Side-chain swaps in a minibinder against a DUF3090 protein

The site's lone tryptophan sat beside a glycine-rich strand of the target, a DUF3090 domain-containing protein from Actinomycetota. A 69-residue minibinder paired its fourth strand with that strand and laid a helix nearby. All structures and binding effects here were predicted by computation, so none is an experimental result.

Target sequence: MIDVELPEPHHVTVGTVGEPGNRTFFVQAQDEDALVTLVLEKQQVGGIGDLLAQLLARVDDRPATDWDRAAMALRDPVEPRWRVGELGVGIDDEGVRFVLEFTELLLVDDEADLDELPEPREVRVWCNQDQARRLAAHADELVGQGRPRCQLCGRPMAADGSHVCPSTNGHGRLTR

Starting binder: NRWKDGDFIIEEVPDPDGKFTMYKVYDPDGKDKKGNPFYKIYELPAPKKKRLKRLLKRLLKRLRKKKKQ

Modelled complex:
Amino acid sequence: MIDVELPEPHHVTVGTVGEPGNRTFFVQAQDEDALVTLVLEKQQVGGIGDLLAQLLARVDDRPATDWDRAAMALRDPVEPRWRVGELGVGIDDEGVRFVLEFTELLLVDDEADLDELPEPREVRVWCNQDQARRLAAHADELVGQGRPRCQLCGRPMAADGSHVCPSTNGHGRLTR
Amino acid sequence: NRWKDGDFIIEEVPDPDGKFTMYKVYDPDGKDKKGNPFYKIYELPAPKKKRLKRLLKRLLKRLRKKKKQ
């Protein structure tokens, strides 16, 4: 069931709080009426970056423009509503509107009756292409050391500059 | 590893740390509430392997239910 939907946020970001080696990660969005914060794992922050990069590659090859990294900071209070389970991203046919969907993580014990679990809560955040590009770049810097992404599939390149690309069936531009 | 499950494409992806298998679920023929094309990708959390299949089954069930509405 929808907990919050933000159709026109002016702030969409990811960030971290804590000391090195013990950081907690958050996704945050804000409009005129609400500030929504959710807690997630570092790997899920990387997932947001990866999924958005995949969608952005469907639009064009334009590089991310410069952005103000200070403007991407988490806004206080950093009080998460719940922990993210599934991530979802979507793009319309024109490549103009993007959606981020976050589904609540419901802990499932091996003995739990799955049919009696409540419906997970959802947060839905709409953003434009510029917001999607900034968020993808910021997420990648936060978790991935800014590794370049494949122009064909959007996945991060390996540290040695190689990668197995689904679009090229494993043939890199380096060996042709 | 990729396969179809109804209208969805499921991709099994190695976790960056090598600890888990992750699933991505593609809905290439997805639509918004107005019926306009809206391409979506979902990513499951990276639990232990046995729980991952249960989470995938639950996600697909929810997505199918949403498509009927």

Each candidate carried two swaps on the incumbent, the best binder up to that point. The first was K33Q/K40S. Binder loop residue K33 sat near the like-charged target R124, while K40, on the pairing strand, touched target G90 and formed a salt bridge with target E101. The pair was predicted to render the binder far less potent at binding. No reliable pose emerged, though serine may have been too small to cover the target's sheet.

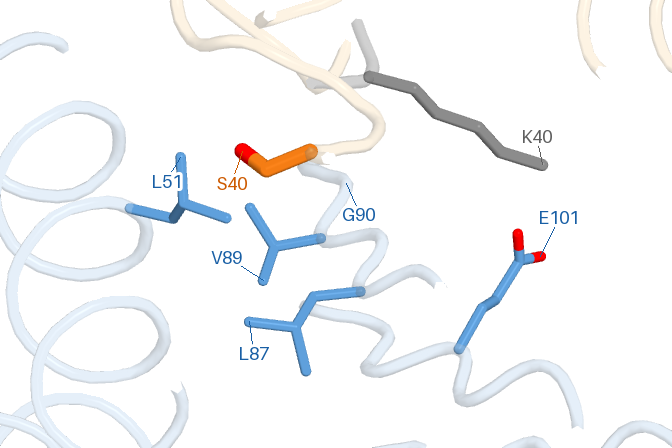
K40S near target L87, V89, G90 and E101, with the old side chain gray, the new one orange and target residues blue. Dashes in these pictures mark polar contacts in a single prediction; the text goes by what most predictions agree on, which may be fewer bonds.

R62S/K65F changed the helix, where R62 bridged to target E86 and touched target P120, and K65 grazed target E119. Grafting these onto the incumbent greatly loosened its predicted grip. Neither new residue held a contact and the binder shifted, plausibly because the arginine had anchored the helix.

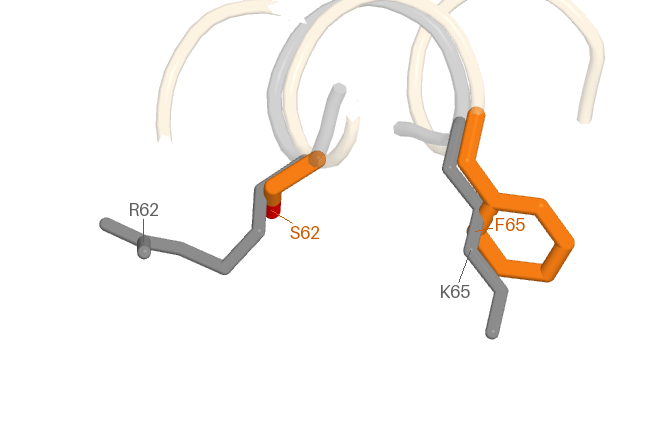
The binder's R62S/K65F swaps.

In E43R/R58F, binder E43 had paired backbones with target L87, and the helix's R58 had rested on target L117. Predicted binding was far lower. With no dependable pose, contacts could not tell which swap was responsible.

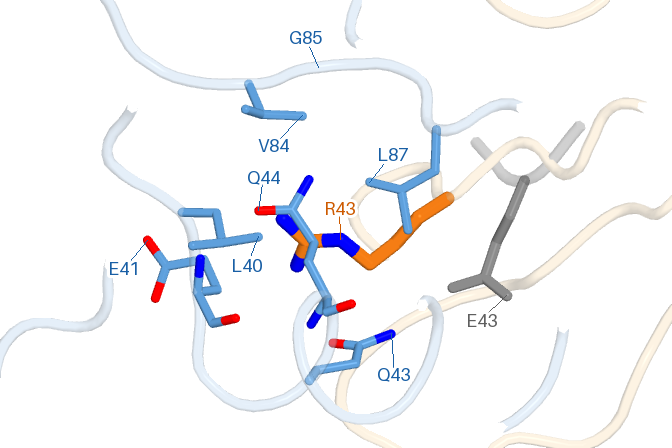
E43R near target E41, Q43, Q44 and L87.

P45L/L55K replaced a pairing-strand proline lying against target G85 and E86, and a helix leucine with no lasting contact. This made the binder far more potent in the model, and it became the incumbent. L45 met target Q44, and K55 brushed target G85, E86 and L105. The binder's D15, D17 and F20 also engaged target Q43, K42 and E41, respectively. Removing the rigid proline may have let that loop settle, but neither swap was tested alone.

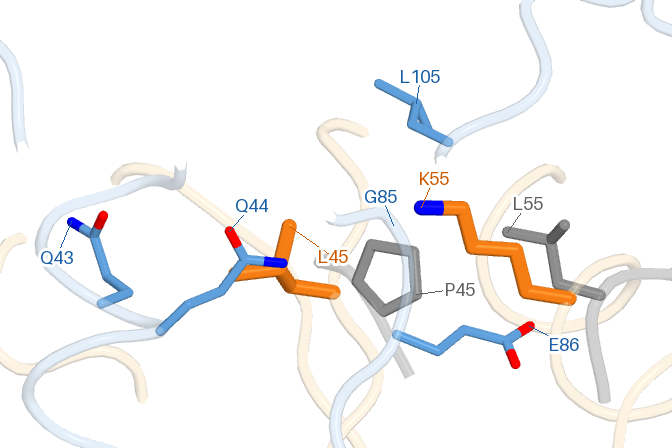
P45L/L55K with target Q43, Q44, G85, E86 and L105.

I9L/E11L altered two second-strand residues that had no stable hold on the target. Adding them loosened the modelled grip sharply. Neither leucine engaged, and the binder lost D15's packing, D17's salt bridge and K24's hydrogen bond to target Q54, suggesting an indirect effect through its own fold.

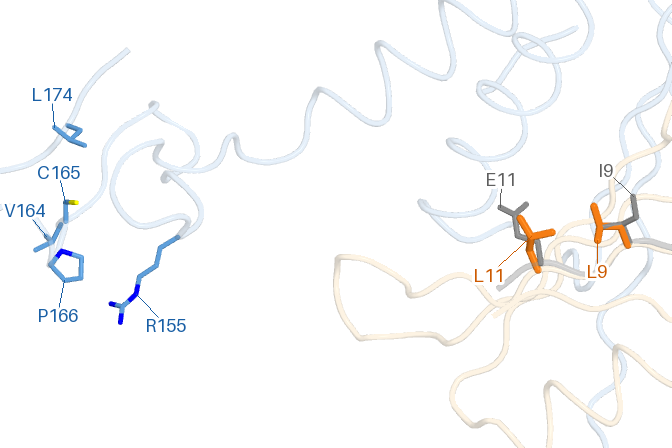
I9L/E11L near target R155, V164, P166 and L174.

Before L44M/L59F, the strand's L44 leaned on target E86 and the helix's L59 just reached it. For this pair, computed binding was much lower. Both replacements packed on target E86, while binder K24 lost its hydrogen bond and binder R51 traded its salt bridge with target D110 for other contacts. The new shapes perhaps disturbed how helix and sheet fitted together.

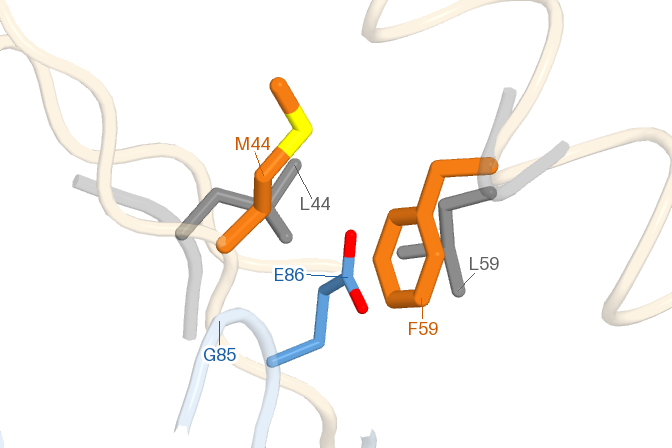
L44M/L59F with target G85 and E86.

Y26L/L44R replaced a third-strand tyrosine that hydrogen-bonded to target Q54, along with that same leucine against target E86. The swaps rendered the binder much less potent in the prediction, and it could not be placed reliably. Leucine lacks tyrosine's hydroxyl, which was one possible cost.

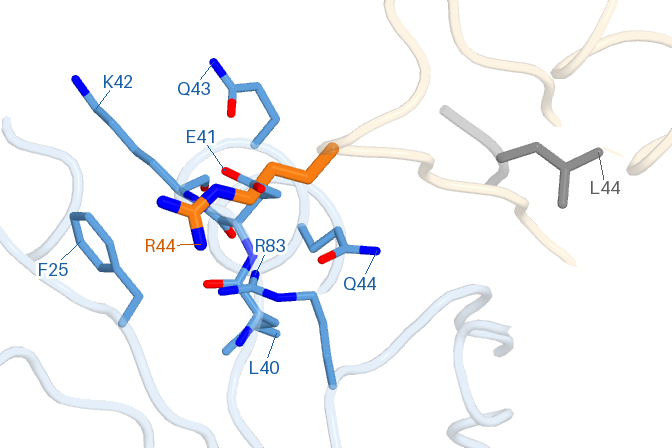
L44R near target E41, K42, Q43 and Q44.

In R2W/I41R, first-strand R2 had skimmed target T175 and R176, while I41, on the pairing strand, had nestled against target helix residues L51, Q54 and L55. Grafting them in greatly weakened the expected grip. W2 found no steady partner and the pose shifted. R41 kept the backbone bond to target V89 and hydrogen-bonded to target Q54, but lost both leucine contacts, probably because a charge suited that greasy patch poorly.

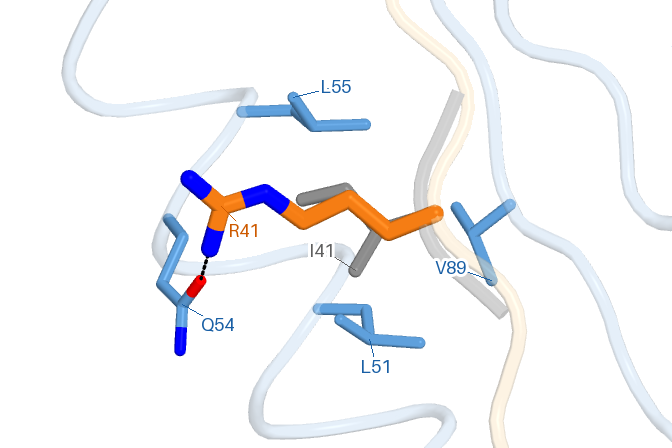
I41R with target L51, Q54, L55 and V89.

K40M/R58F revisited the lysine touching target G90 and bridging to target E101, and the arginine on target L117. Predicted binding was higher, and this candidate became the incumbent. M40 spread across target G88, V89, G90, V99 and E101, while F58 contacted target L106, L117 and P120. Broader nonpolar packing likely outweighed the lost salt bridge, though the credit could not be divided. In hindsight, E43R looked the likelier problem in the earlier pairing with R58F.

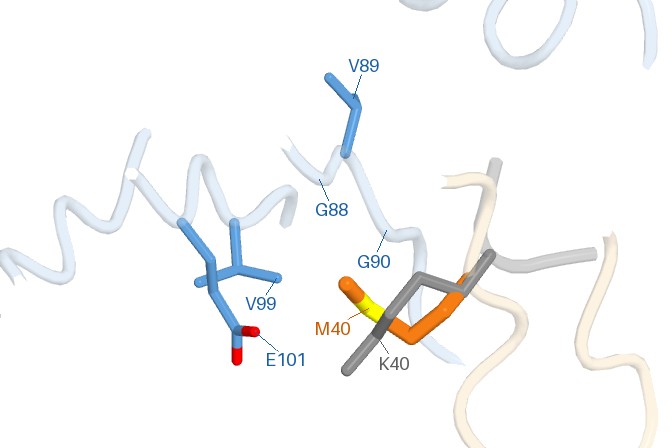
K40M with target G88, V89, G90, V99 and E101.

F20W/L45M changed a loop residue lying on target E41 and Q43, and the leucine on target Q44. It left the binder's predicted potency about the same, so the incumbent stayed. W20 added a hydrogen bond to target Q43 and M45 also reached target E41, but binder D15 and K19 lost their contacts with those residues. Gains and losses apparently cancelled.

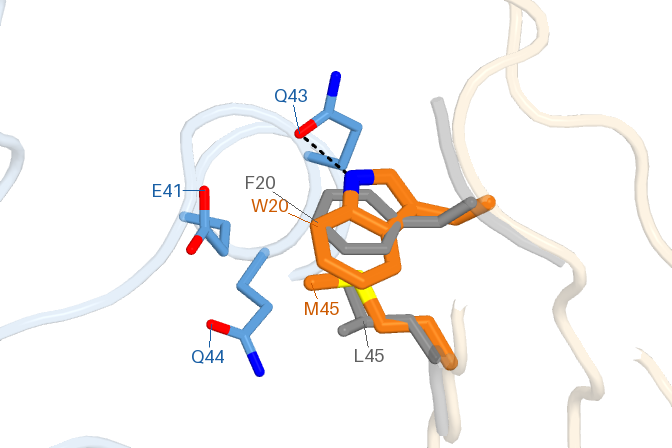
F20W/L45M with target E41, Q43 and Q44.

Next came M22Q/Y39P. Third-strand M22 touched target Q43, while Y39 packed on target L55, R58 and I91 and paired backbones with that isoleucine. Putting these into the incumbent severely loosened its computed grip. The binder docked differently, with Q22 grazing target L51 and Q54 and P39 disengaged. Proline has no backbone NH to donate and probably broke the strand pairing.

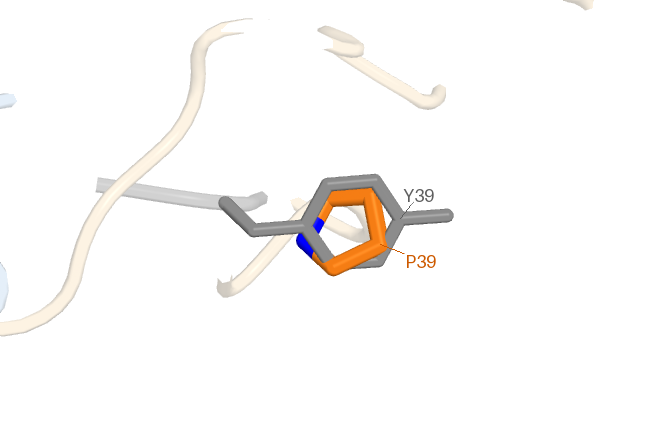
The binder's Y39P swap.

In K24I/Y42M, third-strand K24 had touched target L51 and hydrogen-bonded to target Q54, and Y42 had covered target G88. Modelled binding was far lower. M42 touched target L87 and G88, but I24 held nothing, and binder D15 and D17 lost polar contacts. Isoleucine presumably lacked the reach and polar tip that had suited position 24.

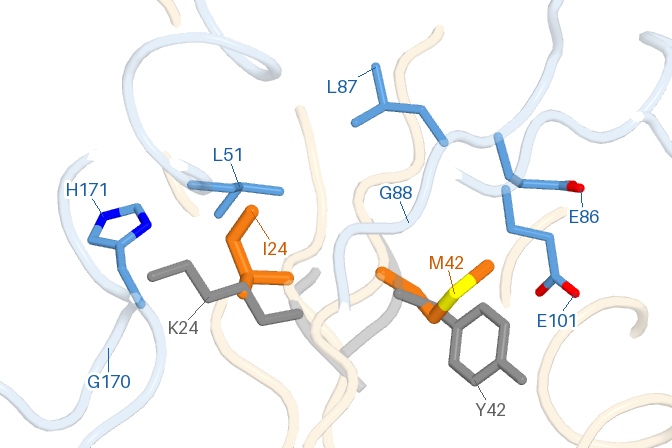
K24I/Y42M with target L51, L87, G88 and E101.

E43Q/R54Y changed the glutamate paired with target L87 and a helix arginine contacting target D110, A112 and L114. The binder was predicted to be neither more nor less potent, and the incumbent stayed. The new glutamine kept the pairing and bonded to the backbone of target Q43. Y54 added packing on target A112 and L117 but lost the hydrogen bond to target D110, seemingly an even trade overall.

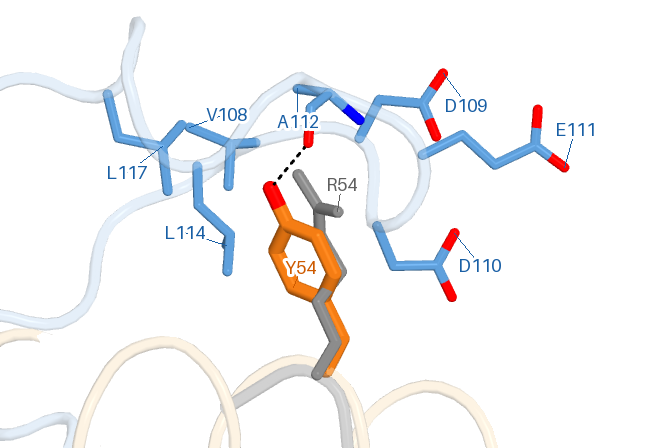
R54Y with target D110, A112, L114 and L117.

P14R/Y42R replaced a loop proline without a stable contact and the tyrosine over target G88. Grafting them on loosened the predicted grip considerably. R14 stayed unengaged and R42 gained a salt bridge to target E101, yet binder D15 and D17 lost contacts. The proline may have braced their loop, or a flat ring may have fitted the glycine better.

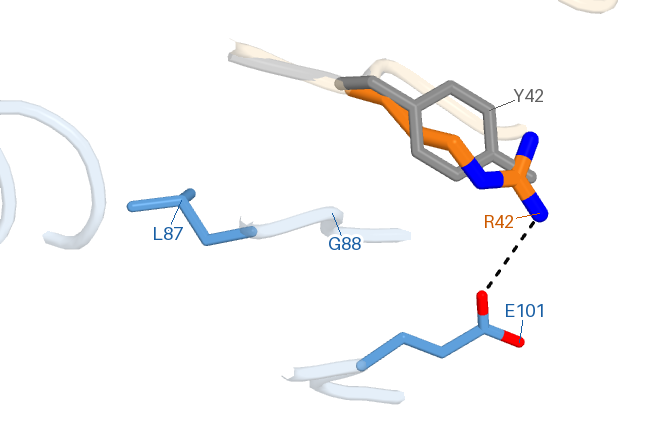
Y42R with target L87, G88 and E101.

L44Y/F58I swapped the leucine on target E86 and the phenylalanine on target L106, L117 and P120. For this candidate, expected binding was much lower. Y44 still touched target E86, while I58 reached only target L114 and L117, and binder I41 slipped off target Q54. Isoleucine was perhaps too short to span the patch, although Y44 could also have hurt.

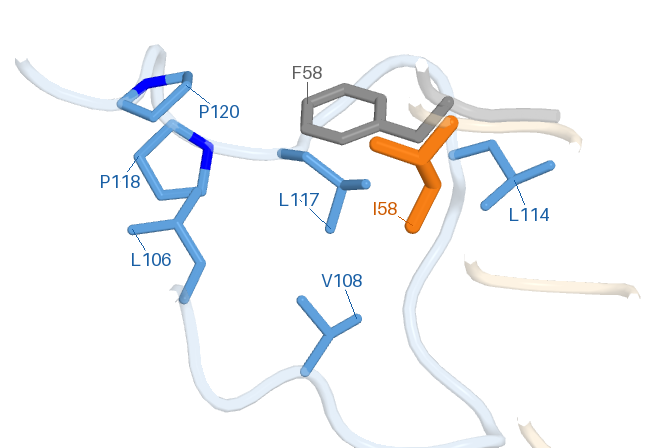
F58I with target L106, L114, L117 and P120.

The best design overall carried K40M/P45L/L55K/R58F and was predicted to bind far better than the start, with a confidently modelled interface.

Final binder: NRWKDGDFIIEEVPDPDGKFTMYKVYDPDGKDKKGNPFYMIYELLAPKKKRLKRKLKFLLKRLRKKKKQ

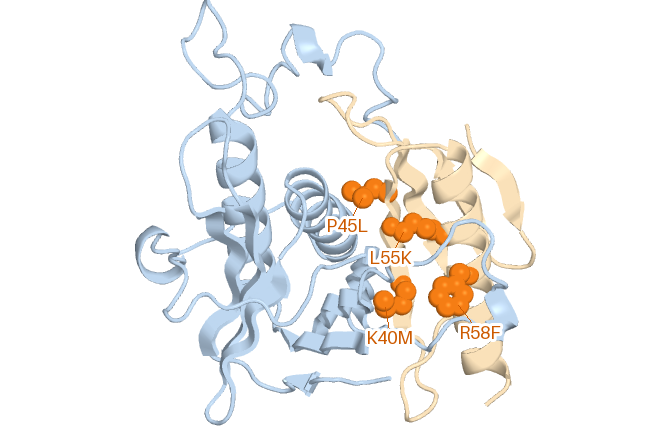
The final complex, with the target pale blue, the binder pale orange and side chains changed from the start as orange spheres.

The predictions favored a binder strand pairing through positions 39, 41 and 43 with target I91, V89 and L87. Along it they favored large nonpolar side chains: F38 by target W126, M40 and Y42 over the glycines, I41 against the target helix, and leucine or methionine at 45. On the binder helix, the preferred design put an aromatic at 58 on the target's leucine and proline patch, with K55 at the backbone of target G85 and R62 bridging to target E86. Polar contacts from binder D15, D17 and K24 often vanished in candidates predicted to be weaker, even when the swaps lay elsewhere. With the caveat that every swap had a partner, the predictions argued against proline at 39, serine at 40 or 62, arginine at 41 through 44, and replacing L44.